# Tuning a nanobody against a DUF3806 protein

Target, a DUF3806 domain-containing protein from Micromonosporaceae (possibly one domain of it): MTTIEQIDGVDRGDPPHDSSTLVRRCTTLRRKSLDRFTPEDLRIMLGQREAVPILLPLAVDMLVDNPLAEGDFYPGDLLMTVLRLPSSTWVTLQDGRRRLTAAVAAVDLDPADLPPEVIDAVATAKQNSV

Starting nanobody: QVQLVESGGGLVQVGGSLRLSCVVSGSRGGLSNVGWYRQAPGKRREMVADIVGLGFKVYAGSVKGRFTISRDNAKKTSYLQMNNVKPEDTGVYYCRLLLGRTYWGQGTQVTVSS

Computed backbone of the complex, before any changes:
Amino acid sequence: MTTIEQIDGVDRGDPPHDSSTLVRRCTTLRRKSLDRFTPEDLRIMLGQREAVPILLPLAVDMLVDNPLAEGDFYPGDLLMTVLRLPSSTWVTLQDGRRRLTAAVAAVDLDPADLPPEVIDAVATAKQNSV
Amino acid sequence: QVQLVESGGGLVQVGGSLRLSCVVSGSRGGLSNVGWYRQAPGKRREMVADIVGLGFKVYAGSVKGRFTISRDNAKKTSYLQMNNVKPEDTGVYYCRLLLGRTYWGQGTQVTVSS
């Protein structure tokens, strides 16, 4: 179905044989149907700042519904990747950033056994929402 | 619970126009990847049009120049404007939302008559 390559029109070809695993993954994901993207696929691509205008709005919408969406590592690993993006990345997505902050601030810390960095991110979001 | 409700389907004459609407409810997320798919009798479901990310649009070759996809994020609604319809446009049209997982509407029938 729709792929990143179809949207931006850039054919990068096959990755070089001596490419890192990460470069290979990102190149392959440019040809993957967006309807098959997992939270892990988004975490990898956004961590490498690949296709950000296409993928960041998608990741933000998913995280607003479920801030603790999980890739391969821990609940909130996609969230942490997105929150670490430089502030300049968010200039064209200010409303998305505000909606994400509000959703993160609403995460219930009391009953959850969350990783420390996720707990810190939730606490920061609660402080900034006041 | 995420729900997608299509409307606007029906009978339309060859060369005519029809506008489909898809209202999304039950999600706090936006419409960052919303689209229209169709299934003709005896064929597989195929993409008609998608909007992705900051507003990139993709169309199937068979509808390019005739159909226009749009979205209204405030109303959580996607539209498919179908102009100059042809008999091959007959089928069930499904709204699709990608939000961590794929969500589908129940579909709306479009029938193009000569």

The site was largely helical. Binder CDR1 hydrogen-bonded to target Asp61 and Asp65, CDR2 covered target Thr2, Ile7, Leu34, Pro53, Ile54 and Pro57, and CDR3 lay against target Leu34, Asp35, Leu58, Asp61 and Asp65.

All structures, and all verdicts on binding, were computed rather than measured. Numbering is sequential along each chain, and mutations always refer to the binder. Each candidate was built on and compared with the current lead, initially the starting nanobody.

## Candidate 1

With p.Arg28Lys + p.Gly29Arg, computed binding went down sharply. Both CDR1 positions had hydrogen-bonded to target Asp65 through their backbones, but the candidate could not be placed reliably. Glycine allows unusual backbone angles, so replacing it may have distorted the loop, although the pair left the cause open.

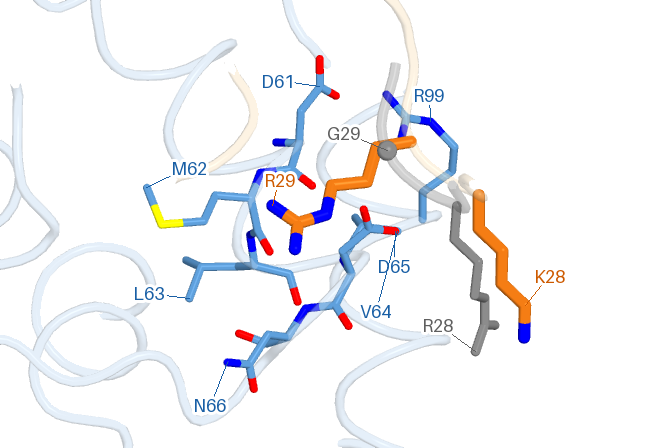
The p.Arg28Lys + p.Gly29Arg candidate overlaid on the earlier pose near target Asp61 and Asp65, with old side chains gray, new ones orange and target residues blue. In every panel, a dashed line is a polar contact in that particular model; the text follows the consensus of the predictions, so the two can differ.

## Candidate 2

Predicted affinity increased with p.Gly100Phe. In CDR3, glycine had only grazed target Phe37 and Met62, whereas phenylalanine packed against Met62, Asn66 and Ala69. The ring probably buried surface that glycine left exposed. This became the current lead.

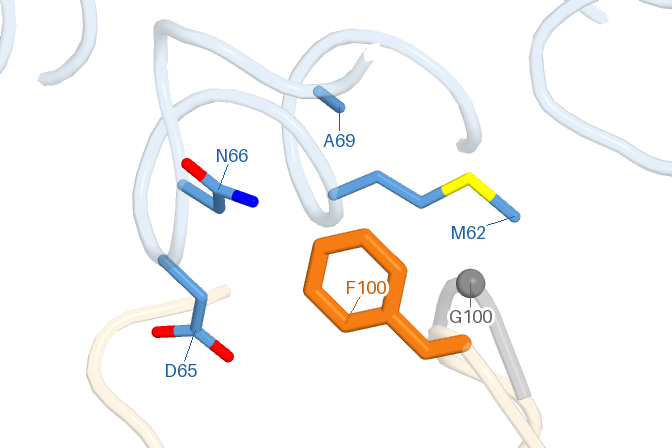
The p.Gly100Phe mutation with target Met62, Asn66 and Ala69.

## Candidate 3

The modelled interface deteriorated severely with p.Asp50Phe + p.Gly53Arg. In CDR2, Asp50 had hydrogen-bonded to target Thr2, and Gly53 had skimmed target Pro53, Ile54 and Pro57. No dependable pose emerged. Either the lost polar group or a bulky charge beside nonpolar residues could have been responsible.

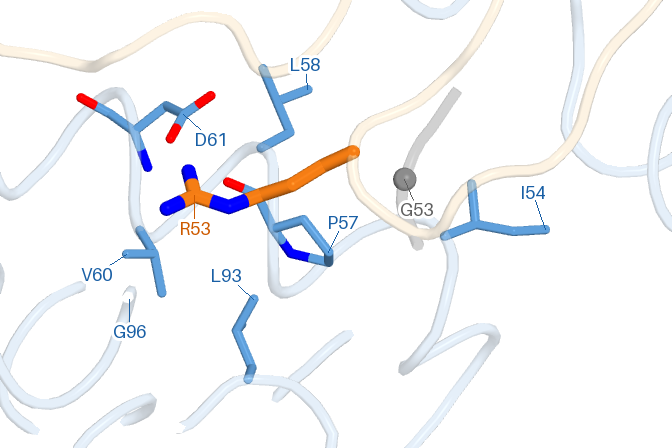
The p.Gly53Arg mutation overlaid on the earlier pose near target Ile54, Pro57 and Leu58.

## Candidate 4

The p.Val58Leu mutation left computed binding about the same. The longer CDR2 side chain turned a glancing contact with target Thr2 into packing, while binder Asp50 lost its hydrogen bond to that threonine. These effects may have cancelled, and the lead kept valine.

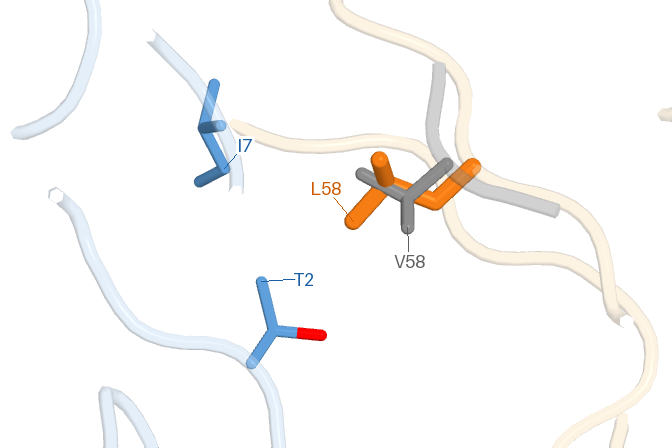
The p.Val58Leu mutation with target Thr2 and Ile7.

## Candidate 5

After p.Ser32Glu, predicted affinity decreased steeply. In CDR1, Ser32 had nestled against target Pro57, hydrogen-bonding to its backbone and to target Asp61. Glutamate yielded no credible pose, plausibly because it brought bulk and negative charge next to an aspartate.

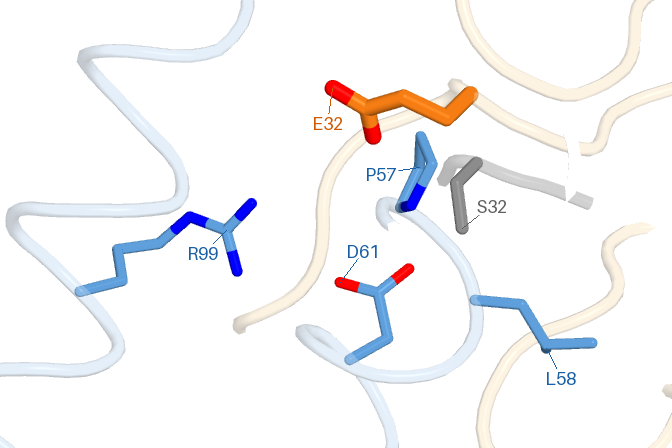
The p.Ser32Glu mutation with target Pro57, Leu58 and Asp61.

## Candidate 6

With p.Ser32Asp, computed binding also went far down, and the pose was again uncertain. Shortening the acid was no remedy. Neither carboxylate could donate hydrogen bonds as serine's hydroxyl did, and both would be expected to repel target Asp61.

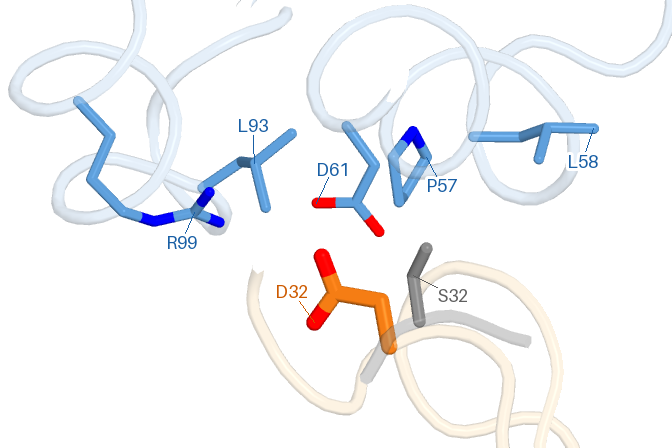
The p.Ser32Asp mutation with target Pro57, Leu58 and Asp61.

## Candidate 7

Combining p.Gly53Tyr + p.Phe56Trp made the modelled interface deteriorate badly. Binder Phe56 had rested on target Ile7, Pro53 and Ile54, with Gly53 close by. The enlarged CDR2 found no convincing placement. Crowding was a likely cause, though neither mutation was tested alone.

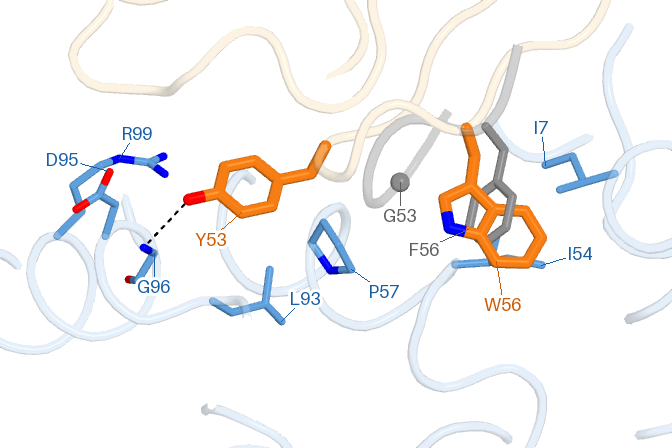
The p.Gly53Tyr + p.Phe56Trp pair with target Ile7, Ile54 and Pro57.

## Candidate 8

Predicted affinity decreased with p.Gly30Arg. This CDR1 position kept its backbone hydrogen bond to target Asp61, and the new side chain lay against target Arg99. Bringing two positive charges together, or losing glycine's flexibility, may have outweighed the added contact.

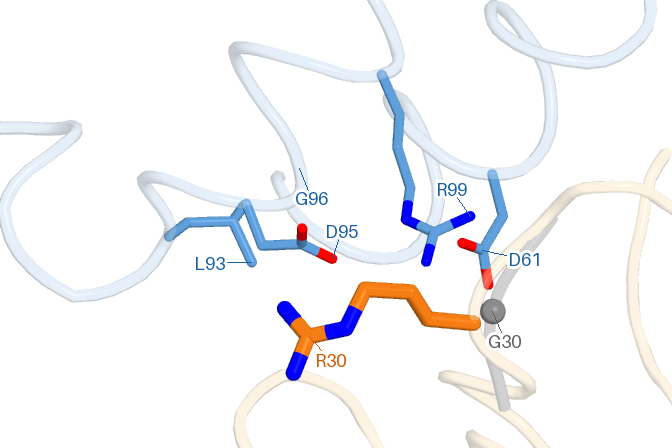
The p.Gly30Arg mutation with target Asp61 and Arg99.

## Candidate 9

For p.Ser27Arg + p.Val52Leu, computed binding went down heavily. In CDR1, Arg27 replaced serine's hydrogen bond to target Asp65 with a salt bridge and also bonded to the target Asp61 backbone. In CDR2, Leu52 kept target Ile7 but traded Leu34 for Thr2. Elsewhere, binder Gly29 gained a bond to target Asp65, Asp50 lost its bond to target Thr2, and Phe100 left target Asn66. This mixed picture did not explain so large a decline.

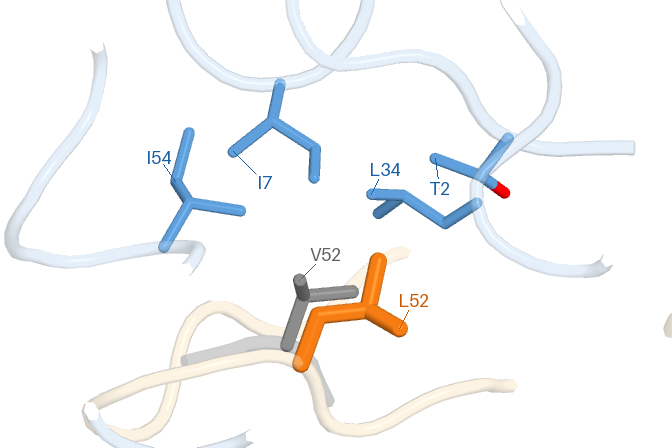
The p.Val52Leu mutation with target Thr2, Ile7 and Leu34.

## Candidate 10

The modelled interface improved with p.Arg28Lys + p.Phe56Tyr, making this the current lead. Lys28 kept the backbone hydrogen bond to target Asp65 but lost one to Arg99. Tyr56 covered target Ile7, Pro53 and Ile54 just as phenylalanine had, and binder Tyr37 lost contact with target Met1. The contacts offered no clear reason for the gain. Lysine's acceptability here did suggest that Arg29 had been candidate 1's problem.

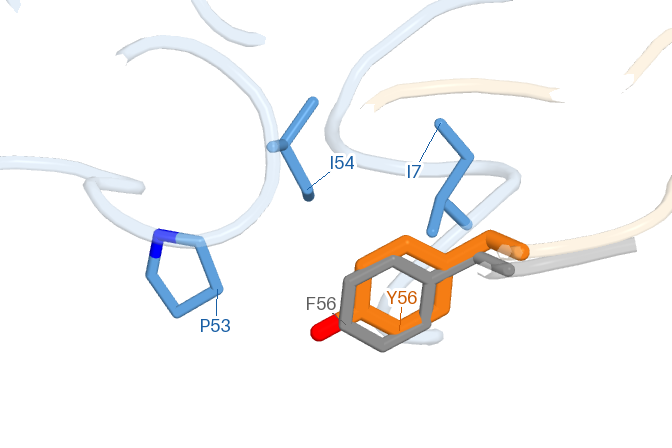
The p.Phe56Tyr mutation with target Ile7, Pro53 and Ile54.

## Candidate 11

With p.Tyr56Phe + p.Phe100Leu, predicted affinity decreased. Position 56 kept its partners, but Leu100 reached only target Met62, where phenylalanine had also covered Pro39, Asn66 and Ala69. Binder Arg96 lost a salt bridge to target Asp35, while Tyr37 regained target Met1. The reduced CDR3 coverage seemed the likelier cause.

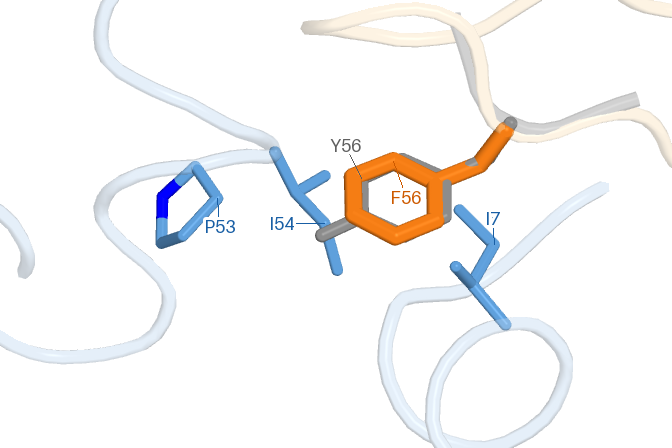
The p.Tyr56Phe mutation with target Ile7, Pro53 and Ile54.

## Candidate 12

Computed binding went down with p.Asp50Pro. Proline could not hydrogen-bond to target Thr2 and merely brushed it. Farther away, binder Ser27 and Lys28 lost their bonds to target Asp65, and Leu98 left target Leu58, although Leu31 and Ser32 gained contacts. Since candidate 4 had lost the Thr2 bond harmlessly, this wider rearrangement may have mattered more.

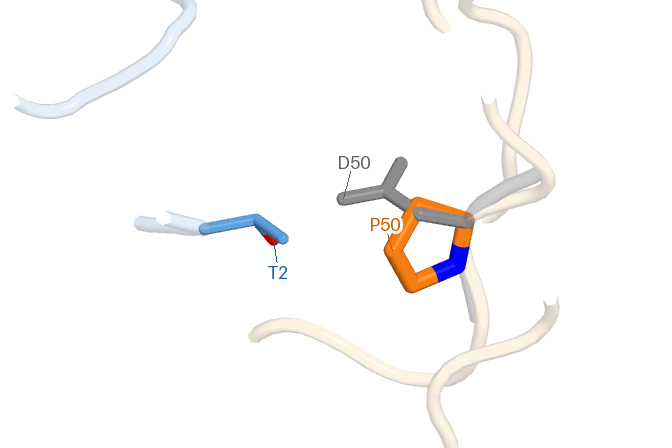
The p.Asp50Pro mutation with target Thr2.

## Candidate 13

Introducing p.Ser27Lys caused a large decrease in predicted affinity. Serine's hydrogen bond to target Asp65 disappeared, and lysine hardly engaged either Asp61 or Asp65 despite its opposite charge. Together with candidate 9, this suggested that a short polar residue suited the position better than a long basic one.

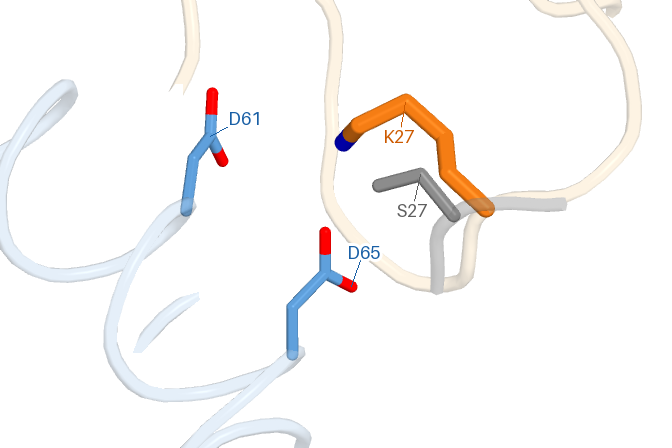
The p.Ser27Lys mutation with target Asp61 and Asp65.

## Candidate 14

On its own, p.Tyr56Phe left the modelled interface essentially unchanged, and the lead kept tyrosine. Either ring sat on target Ile7, Pro53 and Ile54, so the hydroxyl appeared dispensable. By inference, Lys28 had supplied candidate 10's gain, and Leu100 had caused candidate 11's loss.

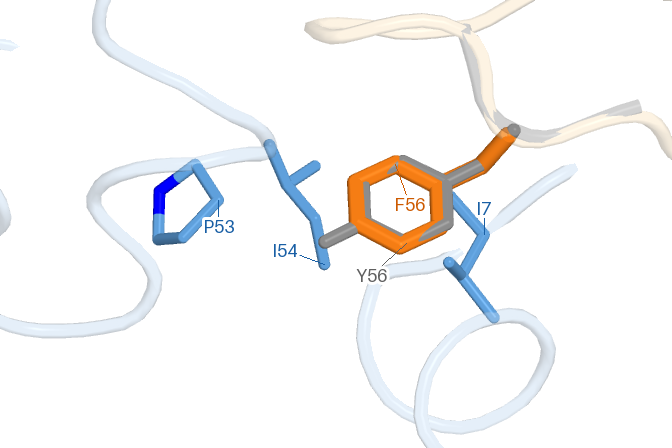
The p.Tyr56Phe mutation with target Ile7, Pro53 and Ile54.

## Candidate 15

Under p.Gly30Phe + p.Leu99Tyr, computed binding went down drastically. Both positions had met target Asp61, Gly30 through a backbone hydrogen bond and CDR3's Leu99 through packing. No trustworthy pose remained. The rings may have crowded this helix, but their effects could not be separated.

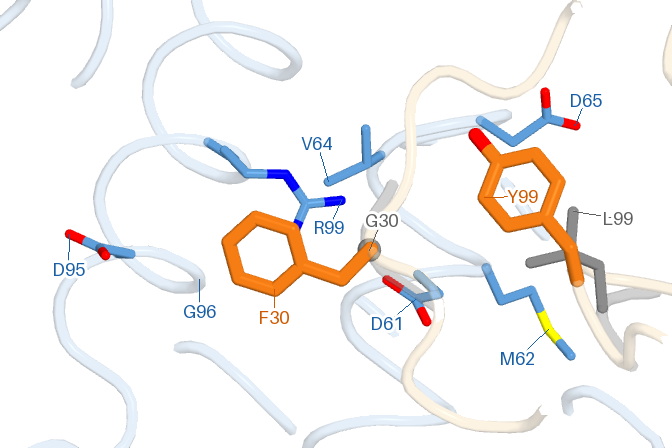
The p.Gly30Phe + p.Leu99Tyr pair with target Asp61, Met62 and Asp65.

## Candidate 16

The p.Val52Phe mutation increased predicted affinity and entered the current lead. Valine had packed only against target Ile7 in the preceding lead, whereas phenylalanine spanned Thr2, Ile7 and Leu34. The broad ring probably filled this mostly nonpolar patch better than valine or candidate 9's leucine, which had missed Leu34.

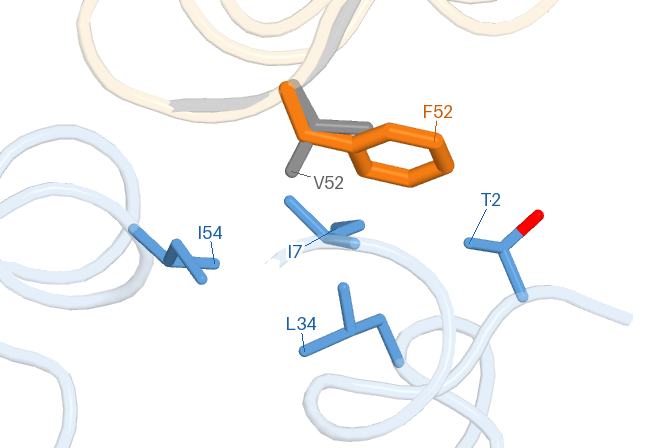
The p.Val52Phe mutation with target Thr2, Ile7 and Leu34.

## Candidate 17

With p.Tyr56Gly, the modelled interface deteriorated greatly. Removing the ring that covered target Ile7, Pro53 and Ile54 left no reliable pose, suggesting that this hydrophobic contact anchored CDR2.

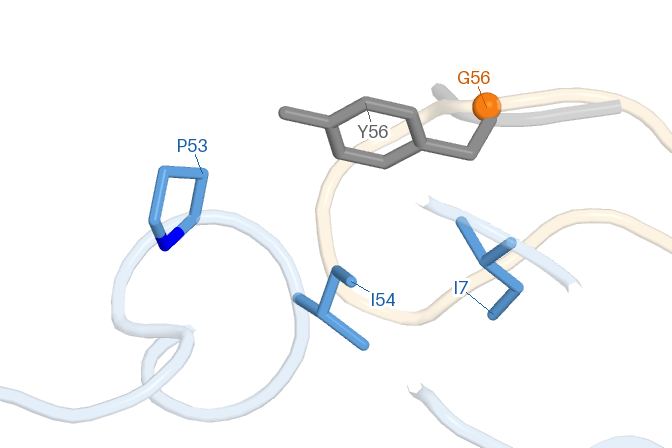
The p.Tyr56Gly mutation overlaid on the earlier pose near target Ile7, Pro53 and Ile54.

## Candidate 18

Alongside Phe52, p.Tyr56Phe held computed binding roughly level. Contacts with target Ile7, Pro53 and Ile54 persisted, again implying that the ring mattered more than its hydroxyl. Tyrosine stayed.

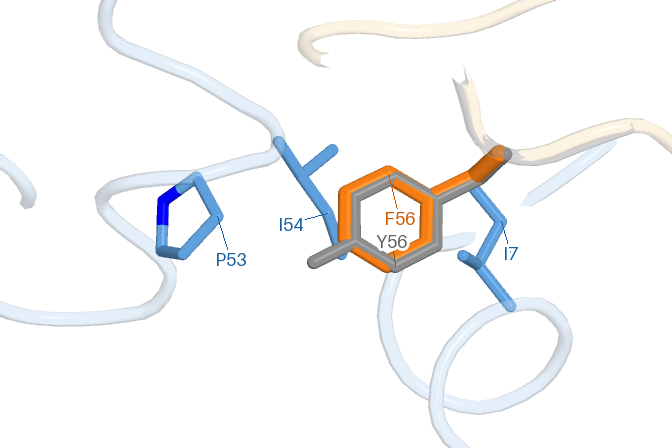
The p.Tyr56Phe mutation with target Ile7, Pro53 and Ile54.

## The resulting design

Candidate 16 was best overall, carrying p.Arg28Lys + p.Val52Phe + p.Phe56Tyr + p.Gly100Phe. Its predicted affinity was far above that of the starting nanobody, and its interface was modelled with confidence.

Final sequence: QVQLVESGGGLVQVGGSLRLSCVVSGSKGGLSNVGWYRQAPGKRREMVADIFGLGYKVYAGSVKGRFTISRDNAKKTSYLQMNNVKPEDTGVYYCRLLLFRTYWGQGTQVTVSS

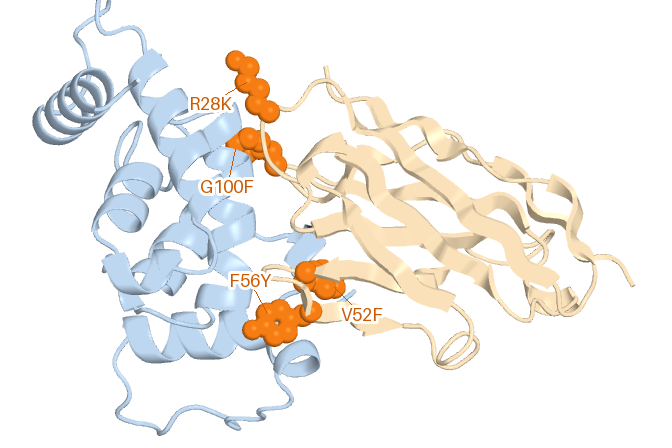
The final complex, with the target pale blue, the binder pale orange and side chains that differ from the start as orange spheres.

## What this target wants

The predictions favored aromatic rings on the target's largely nonpolar patches: binder Phe52 against Thr2, Ile7 and Leu34; Tyr56 or Phe56 against Ile7, Pro53 and Ile54; and Phe100 against Pro39, Met62, Asn66 and Ala69. Binder Leu54, Leu98 and Leu99 supplied further packing, and Arg96 paired with target Asp35.

Around target Asp61 and Asp65, the predictions favored small residues and backbone hydrogen bonds, with serine at binder positions 27 and 32 and glycine at 29 and 30. Lysine appeared preferable to arginine at 28.

They argued against acids at binder position 32, long basic residues at 27 or 30, proline at 50, and losing the ring at 56 or 100. Bulky replacements for Gly29 or Gly53 also fared poorly, though these were tested only alongside other mutations.